A binder for this bacterial growth inhibitor had to solve a problem of mixed chemistry. The site spread across strands, loops and a little helix, where hydrophobic side chains lay among arginines and polar groups, so burying the former risked stripping water from the latter. The binder was a nanobody (VHH). All structures were computed, and every effect on binding was a prediction model's judgement of the interface, with nothing measured.

Target sequence: MTSITIYDAGDLVLVAFPHTVGTVATYRPALVIVDNGDSDVLLARVTTQIHQSPYDILISDWRGAGLLAPSVLRLHKLATLEKSLVRRRLGSLQRIDRSSVSEAFGRMLGNW

Starting nanobody: QVQLQESGGGLVQAGGSLRLSCAASGRTSSLEAMGWFRQAPGKEREFVTAILLGIGNTNYADSVKGRFTISRDNAKNTAYLQMNSLKPEDTAVYYCAGGASDYYRDPEFINYWGQGTQVTVSS

Predicted complex (target, then binder):
């Protein structure tokens, strides 16, 4: 019997991101934006590099989220990837950081 | 591609010290972390330490905390591992590792490996 894992919005996952050159993947944390129940998941990039663009969010409670270091959510770096590329669930964003994400998406769509 | 080159290994008596270096070259702008794993004969490769190149945060295996110190020089794309109070149990091949981050201590998730340098600690 085979089952498909369902992720919740706000989950942090470890993902094998494919490169545009070759088949070697880079393993990175990512934020689940939405899982609509099919075989794909919409993700936003997570990095430990310093970025300060308008849609970069410094995670306030990275320990509570299951991350190992201060990290940045890059909400304008979105990708839809197959769930087979998700290697494990790390944790979930805490309320304060979820609020920051919601506000940032609101600003992004306000210029639509 | 990123190339990693270790140096500084050797033979040392228990209680002694060694300093390992790992120089990164090639497309180093994609590196977020550098660190070391080690492999003793008959054992699996295990995490030793890593440093995040952007913010400088460090992470250590419990077995080396207080004895080993990792640092980096971003201008030279080089990480350093100062190993003090060495024990015979530290004898292993030490591999420089590089990739996205040190969040996951599983060698399966490391993108780039050095060729390894032998550290032997005699009693």
């Amino acid at each position: 019997m085979t089952s498909i894992t369902i992720y919740d919005a706000g989950d942090l996952v470890l993902v094998a991101f494919p490169h545009t050159v070759g088949t070697v993947a880079t393993y990175r944390p990512a934020l689940v934006i939405v899982d609509n129940g099919d075989s794909d998941v919409l993700l936003a990039r997570v990095t430990t590099q310093i970025h300060q663009s308008p849609y970069d969010i410094l995670i306030s409670d990275w320990r509570g989220a299951g991350l190992l270091a201060p990290s940045v959510l890059r909400l304008h770096k979105l990708a839809t990837l197959e769930k087979s590329l998700v290697r494990r669930r790390l944790g979930s964003l805490q309320r304060i950081d979820r609020s920051s994400v919601s506000e940032a998406f609101g600003r992004m769509l306000g210029n639509w | 591609q990123v190339q990693l080159q270790e140096s500084g290994g050797g033979l040392v008596q228990a209680g002694g010290s060694l300093r390992l270096s790992c120089a990164a070259s090639g497309r180093t702008s994609s590196l977020e972390a550098m660190g070391w794993f080690r492999q003793a004969p008959g054992k699996e490769r295990e995490f030793v330490t890593a440093i995040l190149l952007g913010i400088g945060n460090t992470n250590y295996a419990d077995s080396v905390k207080g004895r080993f110190t990792i640092s980096r020089d971003n201008a030279k794309n080089t990480a350093y591992l100062q190993m003090n109070s060495l024990k015979p149990e530290d004898t292993a091949v030490y591999y420089c590792a590089g990739g996205a981050s040190d969040y996951y201590r599983d060698p399966e998730f490391i993108n780039y490996w050095g060729q390894g340098t032998q550290v032997t600690v005699s009693s």

Numbering ran sequentially along each chain rather than by an antibody scheme. Each candidate was made by editing the running best and was compared with it.

## Candidate 1: Y103→N and N111→F

Both edits lay in CDR3, the nanobody's third binding loop. The model could not place the starting design reliably, so its residues had no known partners. The candidate scored below the start and was also unplaced, leaving the reason unknown.

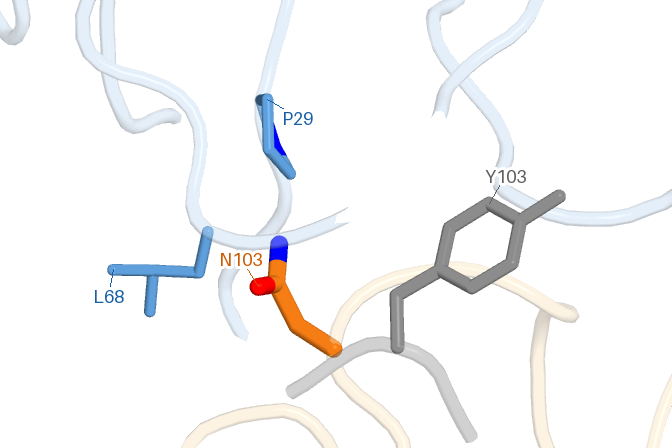
Y103→N near target P29 and L68, with the old binder overlaid on the new pose, the old side chain gray, the new one orange and target residues blue. Each close-up shows one of several predicted models, with close polar atoms joined by dashes; the text follows the consensus of the predictions, so the two can differ.

## Candidate 2: Y103→F and E108→F

These CDR3 edits removed a hydroxyl and a negative charge. Computed binding went down, and no dependable arrangement emerged to explain why.

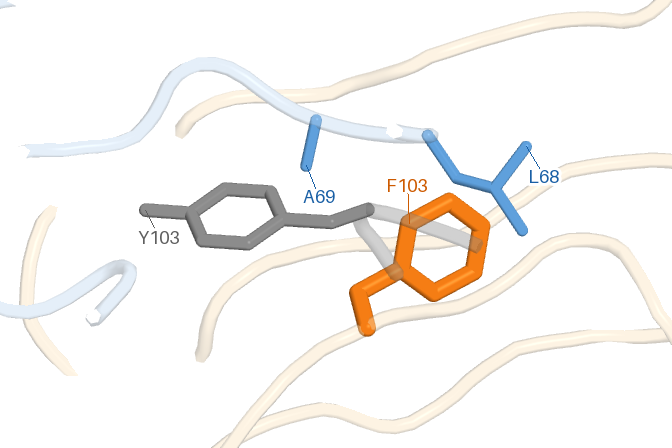
Y103→F near target L68 and A69, with the old binder overlaid on the new pose.

## Candidate 3: E32→Y and N57→S

An acid in CDR1 became aromatic, and a polar side chain in CDR2 was shortened. By the model, this candidate was less likely to bind. Its position remained uncertain.

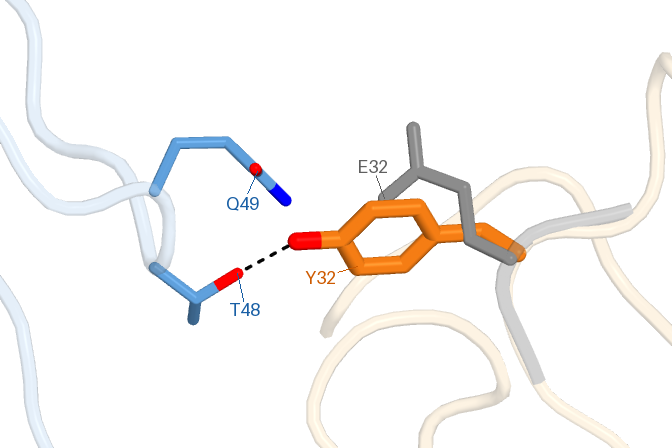
E32→Y near target T48 and Q49, with the old binder overlaid on the new pose.

## Candidate 4: L31→Y and N111→R

CDR1 gained a ring and CDR3 a positive charge. The pair scored below the start, without trustworthy contacts to interpret.

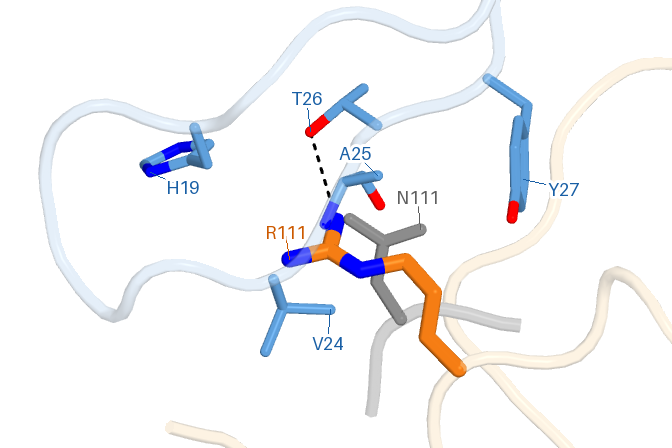
N111→R beside target H19, V24, A25, T26 and Y27.

## Candidate 5: E32→N and F109→W

The CDR1 acid became a neutral amide, while a CDR3 ring was enlarged. The modelled interface deteriorated, and its geometry stayed unresolved.

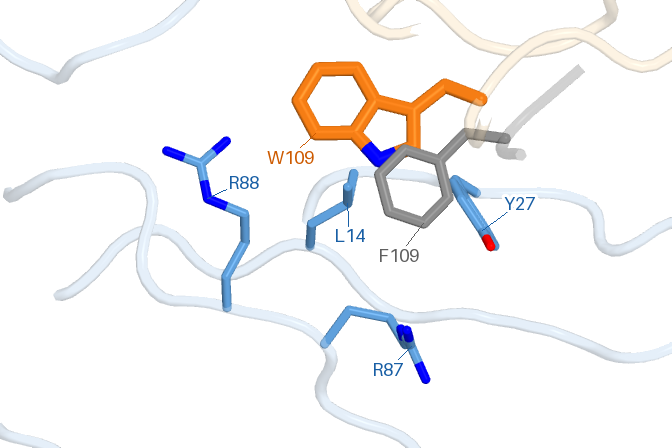
F109→W beside target L14, Y27, R87 and R88.

## Candidate 6: E32→L and Y103→F

These edits made CDR1 and CDR3 more hydrophobic. Predicted binding fell, and again the model settled on no orientation.

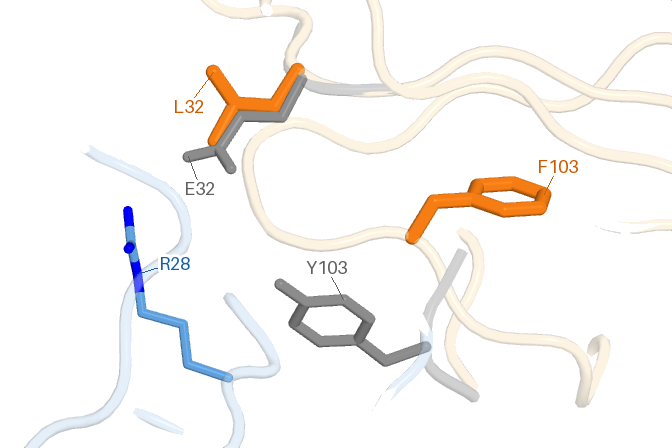
Y103→F and E32→L with target R28, the old binder overlaid on the new pose.

## Candidate 7: E108→Y

A single CDR3 glutamate became tyrosine. The candidate scored below the start, which remained the running best. No reliable structure accounted for the decline.

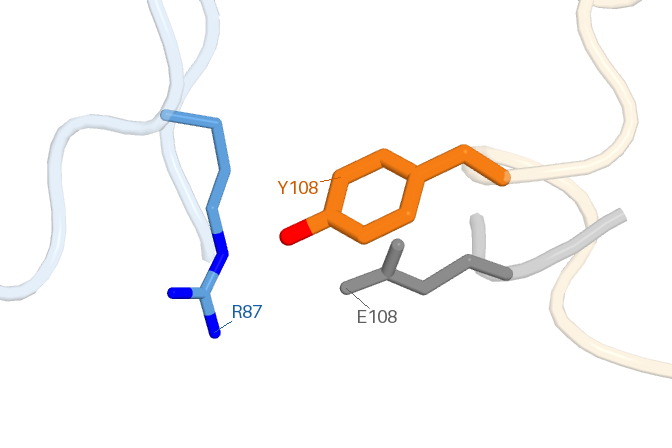
E108→Y beside target R87.

## Candidate 8: G99→N and D106→E

In CDR3, a flexible glycine acquired a side chain and an acid grew by one methylene. The modelled interface improved greatly, and both edits were carried forward. The nanobody now had a defined position, in which its E106 formed a salt bridge with target R88 and its N99 had no consistent target partner. The longer acid may have reached the arginine more easily, or asparagine may have restrained the loop; their effects were not separated.

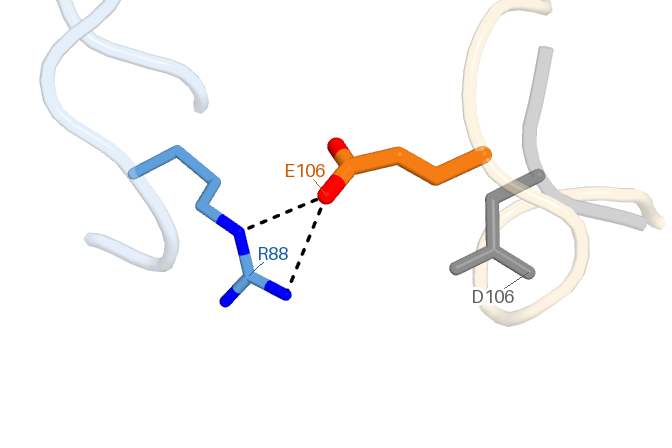
D106→E beside target R88.

## Candidate 9: R105→N

The CDR3 arginine replaced here had rested against target L68. Computed binding rose sharply, making this the running best. Asparagine touched the same leucine, so the contacts did not explain the gain. Possibly a short, neutral side chain cost less to hold beside a hydrophobic residue than a long, charged one.

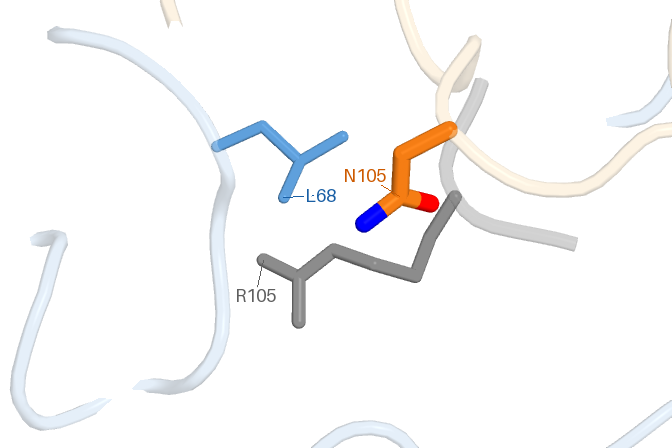
R105→N beside target L68.

## Candidate 10: L52→G and E106→Q

L52 in CDR2 had packed against target T48, and E106 in CDR3 had paired with target R88. The candidate scored far below the running best and could no longer be placed reliably. Glycine offered no side chain for packing and glutamine no charge for a salt bridge, so either loss could have been responsible.

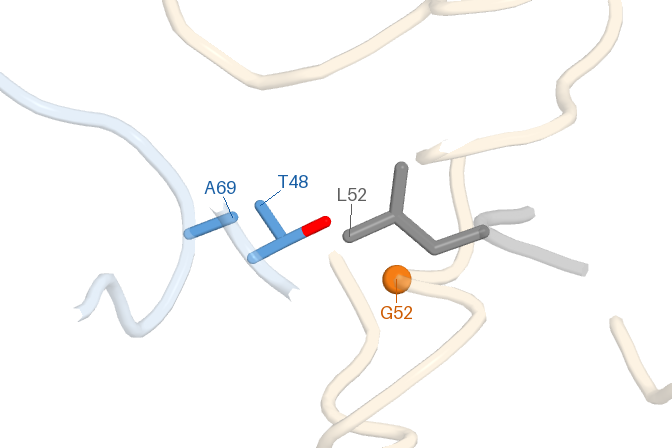
L52→G beside target T48 and A69.

## Candidate 11: N59→V

The original CDR2 asparagine had hydrogen-bonded to the backbone of target L68. With valine, the modelled interface deteriorated severely. V59 kept no steady contact, although binder Y104 took up a bond to that backbone and binder I55 met target T48. A branched, nonpolar residue may have suited the position poorly, but this exchange of contacts did not explain so large a loss.

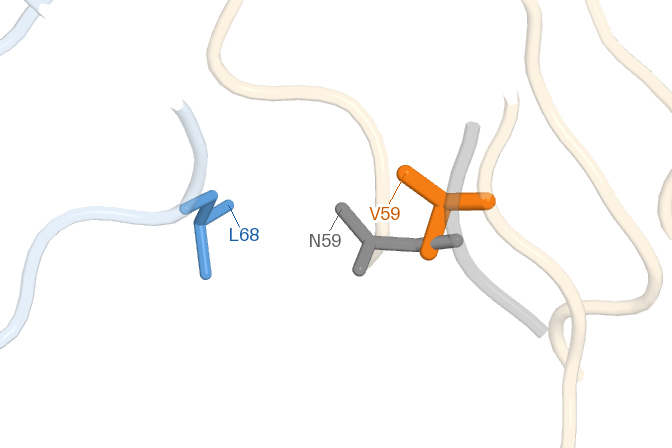
N59→V beside target L68.

## Candidate 12: L52→Y and Y103→W

Both side chains were enlarged. Binder L52 had touched target T48, while binder Y103 had nestled among target L14, P29, L68 and L90. Computed binding dropped steeply. Y52 reached target T48 and A69, and binder I55 and N57 met target P70, but W103 only grazed target L68. The indole probably fitted the hydrophobic patch badly, though Y52 may also have shifted the binder.

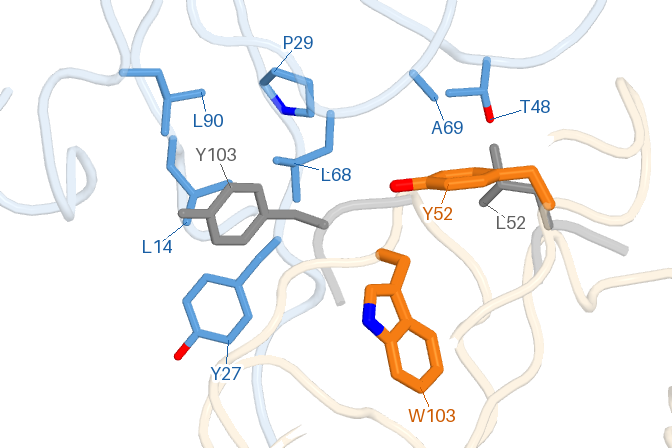
Y103→W and L52→Y among target L14, Y27, P29, T48, L68, A69 and L90.

## Candidate 13: N57→M

This CDR2 asparagine had lain against target A69. Methionine made the nanobody less likely to bind, by the model. It spanned target W62, A69 and P70, while the hydrogen bond to the target's L68 backbone passed from binder N59 to Y104. Broader contact was not sufficient, perhaps because ordering a flexible methionine carried a cost.

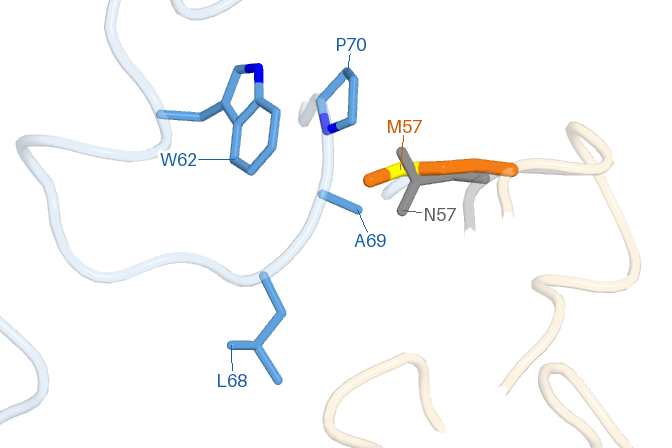
N57→M beside target W62, L68, A69 and P70.

## Candidate 14: N105→F and I110→E

In CDR3, N105 had contacted target L68 and I110 had just brushed target V24. The pair scored far below the running best, and the complex lost its defined geometry. Bulk at 105 may have been unfavorable, as the earlier removal of arginine suggested, but the new charge at 110 was also a plausible cause.

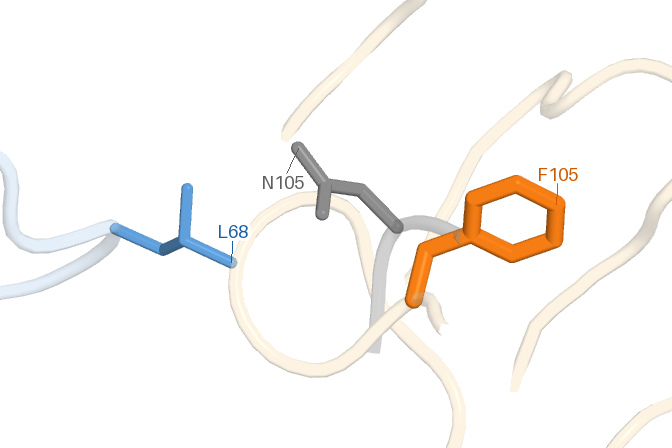
N105→F beside target L68, with the variant overlaid on the earlier design's pose.

## Candidate 15: N57→F and A100→D

N57 in CDR2 had touched target A69, and the backbone of A100 in CDR3 had hydrogen-bonded to target R28. Computed binding went up, and both edits entered the running best. F57 covered target W62, A69 and P70, D100 kept the backbone bond, and binder Y104 again replaced N59 at the target's L68 backbone.

Methionine had reached the same residues and scored lower, so coverage alone was no explanation. A rigid ring may have packed better against tryptophan and proline, or the aspartate may have complemented the nearby arginine's charge. Neither edit was tested alone.

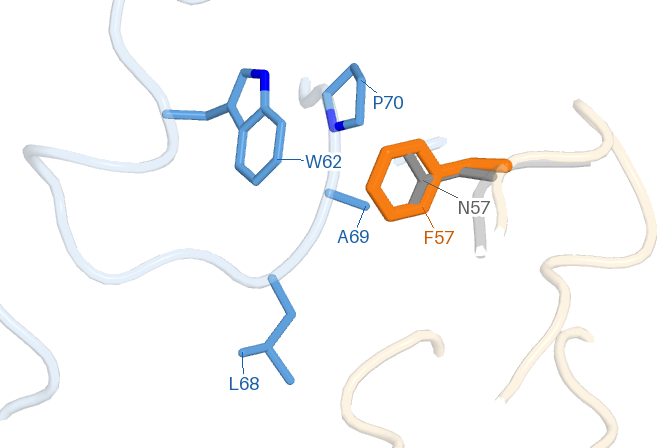
N57→F beside target W62, L68, A69 and P70.

## Candidate 16: Y104→G

This CDR3 tyrosine had both leaned on target L68 and bonded to its backbone. Without it, the modelled interface deteriorated. Glycine scarcely reached the leucine, and although binder N59 regained its hydrogen bond there, this apparently did not make up for lost packing or a looser loop.

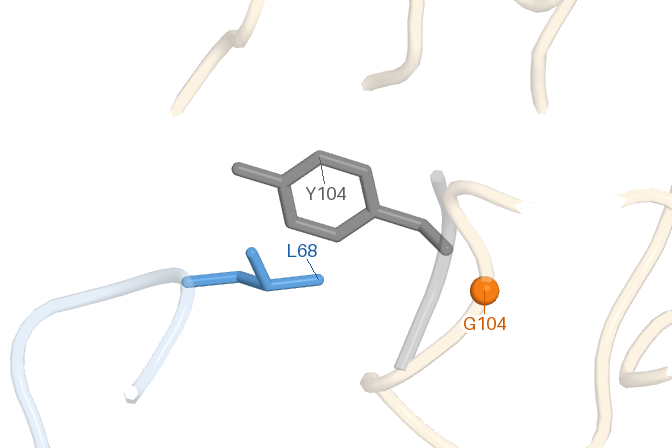
Y104→G beside target L68.

## Candidate 17: S101→Y and Y103→W

In CDR3, S101 had bonded to the backbone of target Y27 and rested on target R28, while Y103 had covered target L14, L68 and L90. The model judged this candidate far less likely to bind and found no reliable placement. Crowding was a plausible cause, although either larger ring could have produced it.

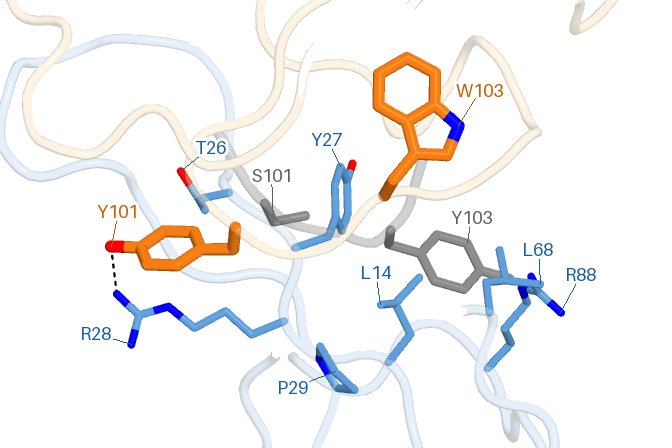
S101→Y and Y103→W among target L14, T26, Y27, R28, P29, L68 and R88.

## The resulting design and the target's preferences

Candidate 15 was the best overall, carrying N57→F, G99→N, A100→D, R105→N and D106→E. It scored far above the start, with a confidently predicted interface.

Final nanobody: QVQLQESGGGLVQAGGSLRLSCAASGRTSSLEAMGWFRQAPGKEREFVTAILLGIGFTNYADSVKGRFTISRDNAKNTAYLQMNSLKPEDTAVYYCAGNDSDYYNEPEFINYWGQGTQVTVSS

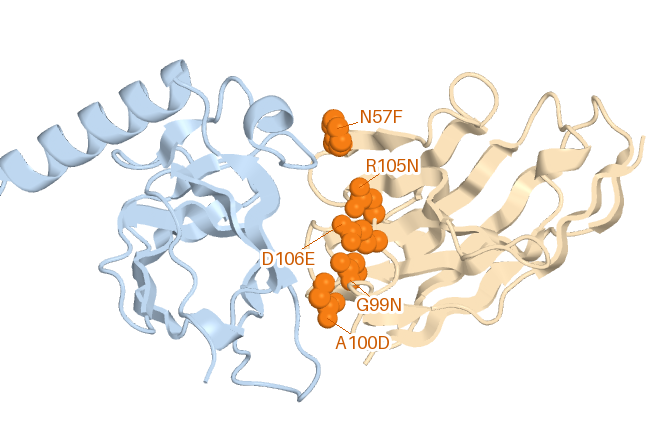
The final complex, with the target pale blue, the binder pale orange and side chains that differ from the start as orange spheres.

CDR3 carried most of the modelled interface. Its Y103, Y104 and N105 gathered around target L68, while its F109 lay against target L14, Y27, R87 and R88. Binder S101, D102, Y104 and N111 hydrogen-bonded to the target backbone at Y27, T48, L68 and A25, respectively, and binder E32 and E106 formed salt bridges with target R28 and R88. From CDR2, L52 and I55 met target T48 and I50, and F57 covered target W62, A69 and P70.

The predictions thus favored a binder with aromatic rings on the hydrophobic patches, acids near the arginines and polar partners for exposed backbone. Single edits gave the firmest preferences: asparagine over arginine at 105, asparagine over valine at 59, and tyrosine over glycine at 104. Support for binder F57, N99, D100 and E106, and for retaining L52, a small S101 and tyrosine at 103, came from paired edits. The predictions disfavored methionine at 57, the combined loss of the side chain at 52 and the charge at 106, and every pair that added bulk at 101, 103 or 105.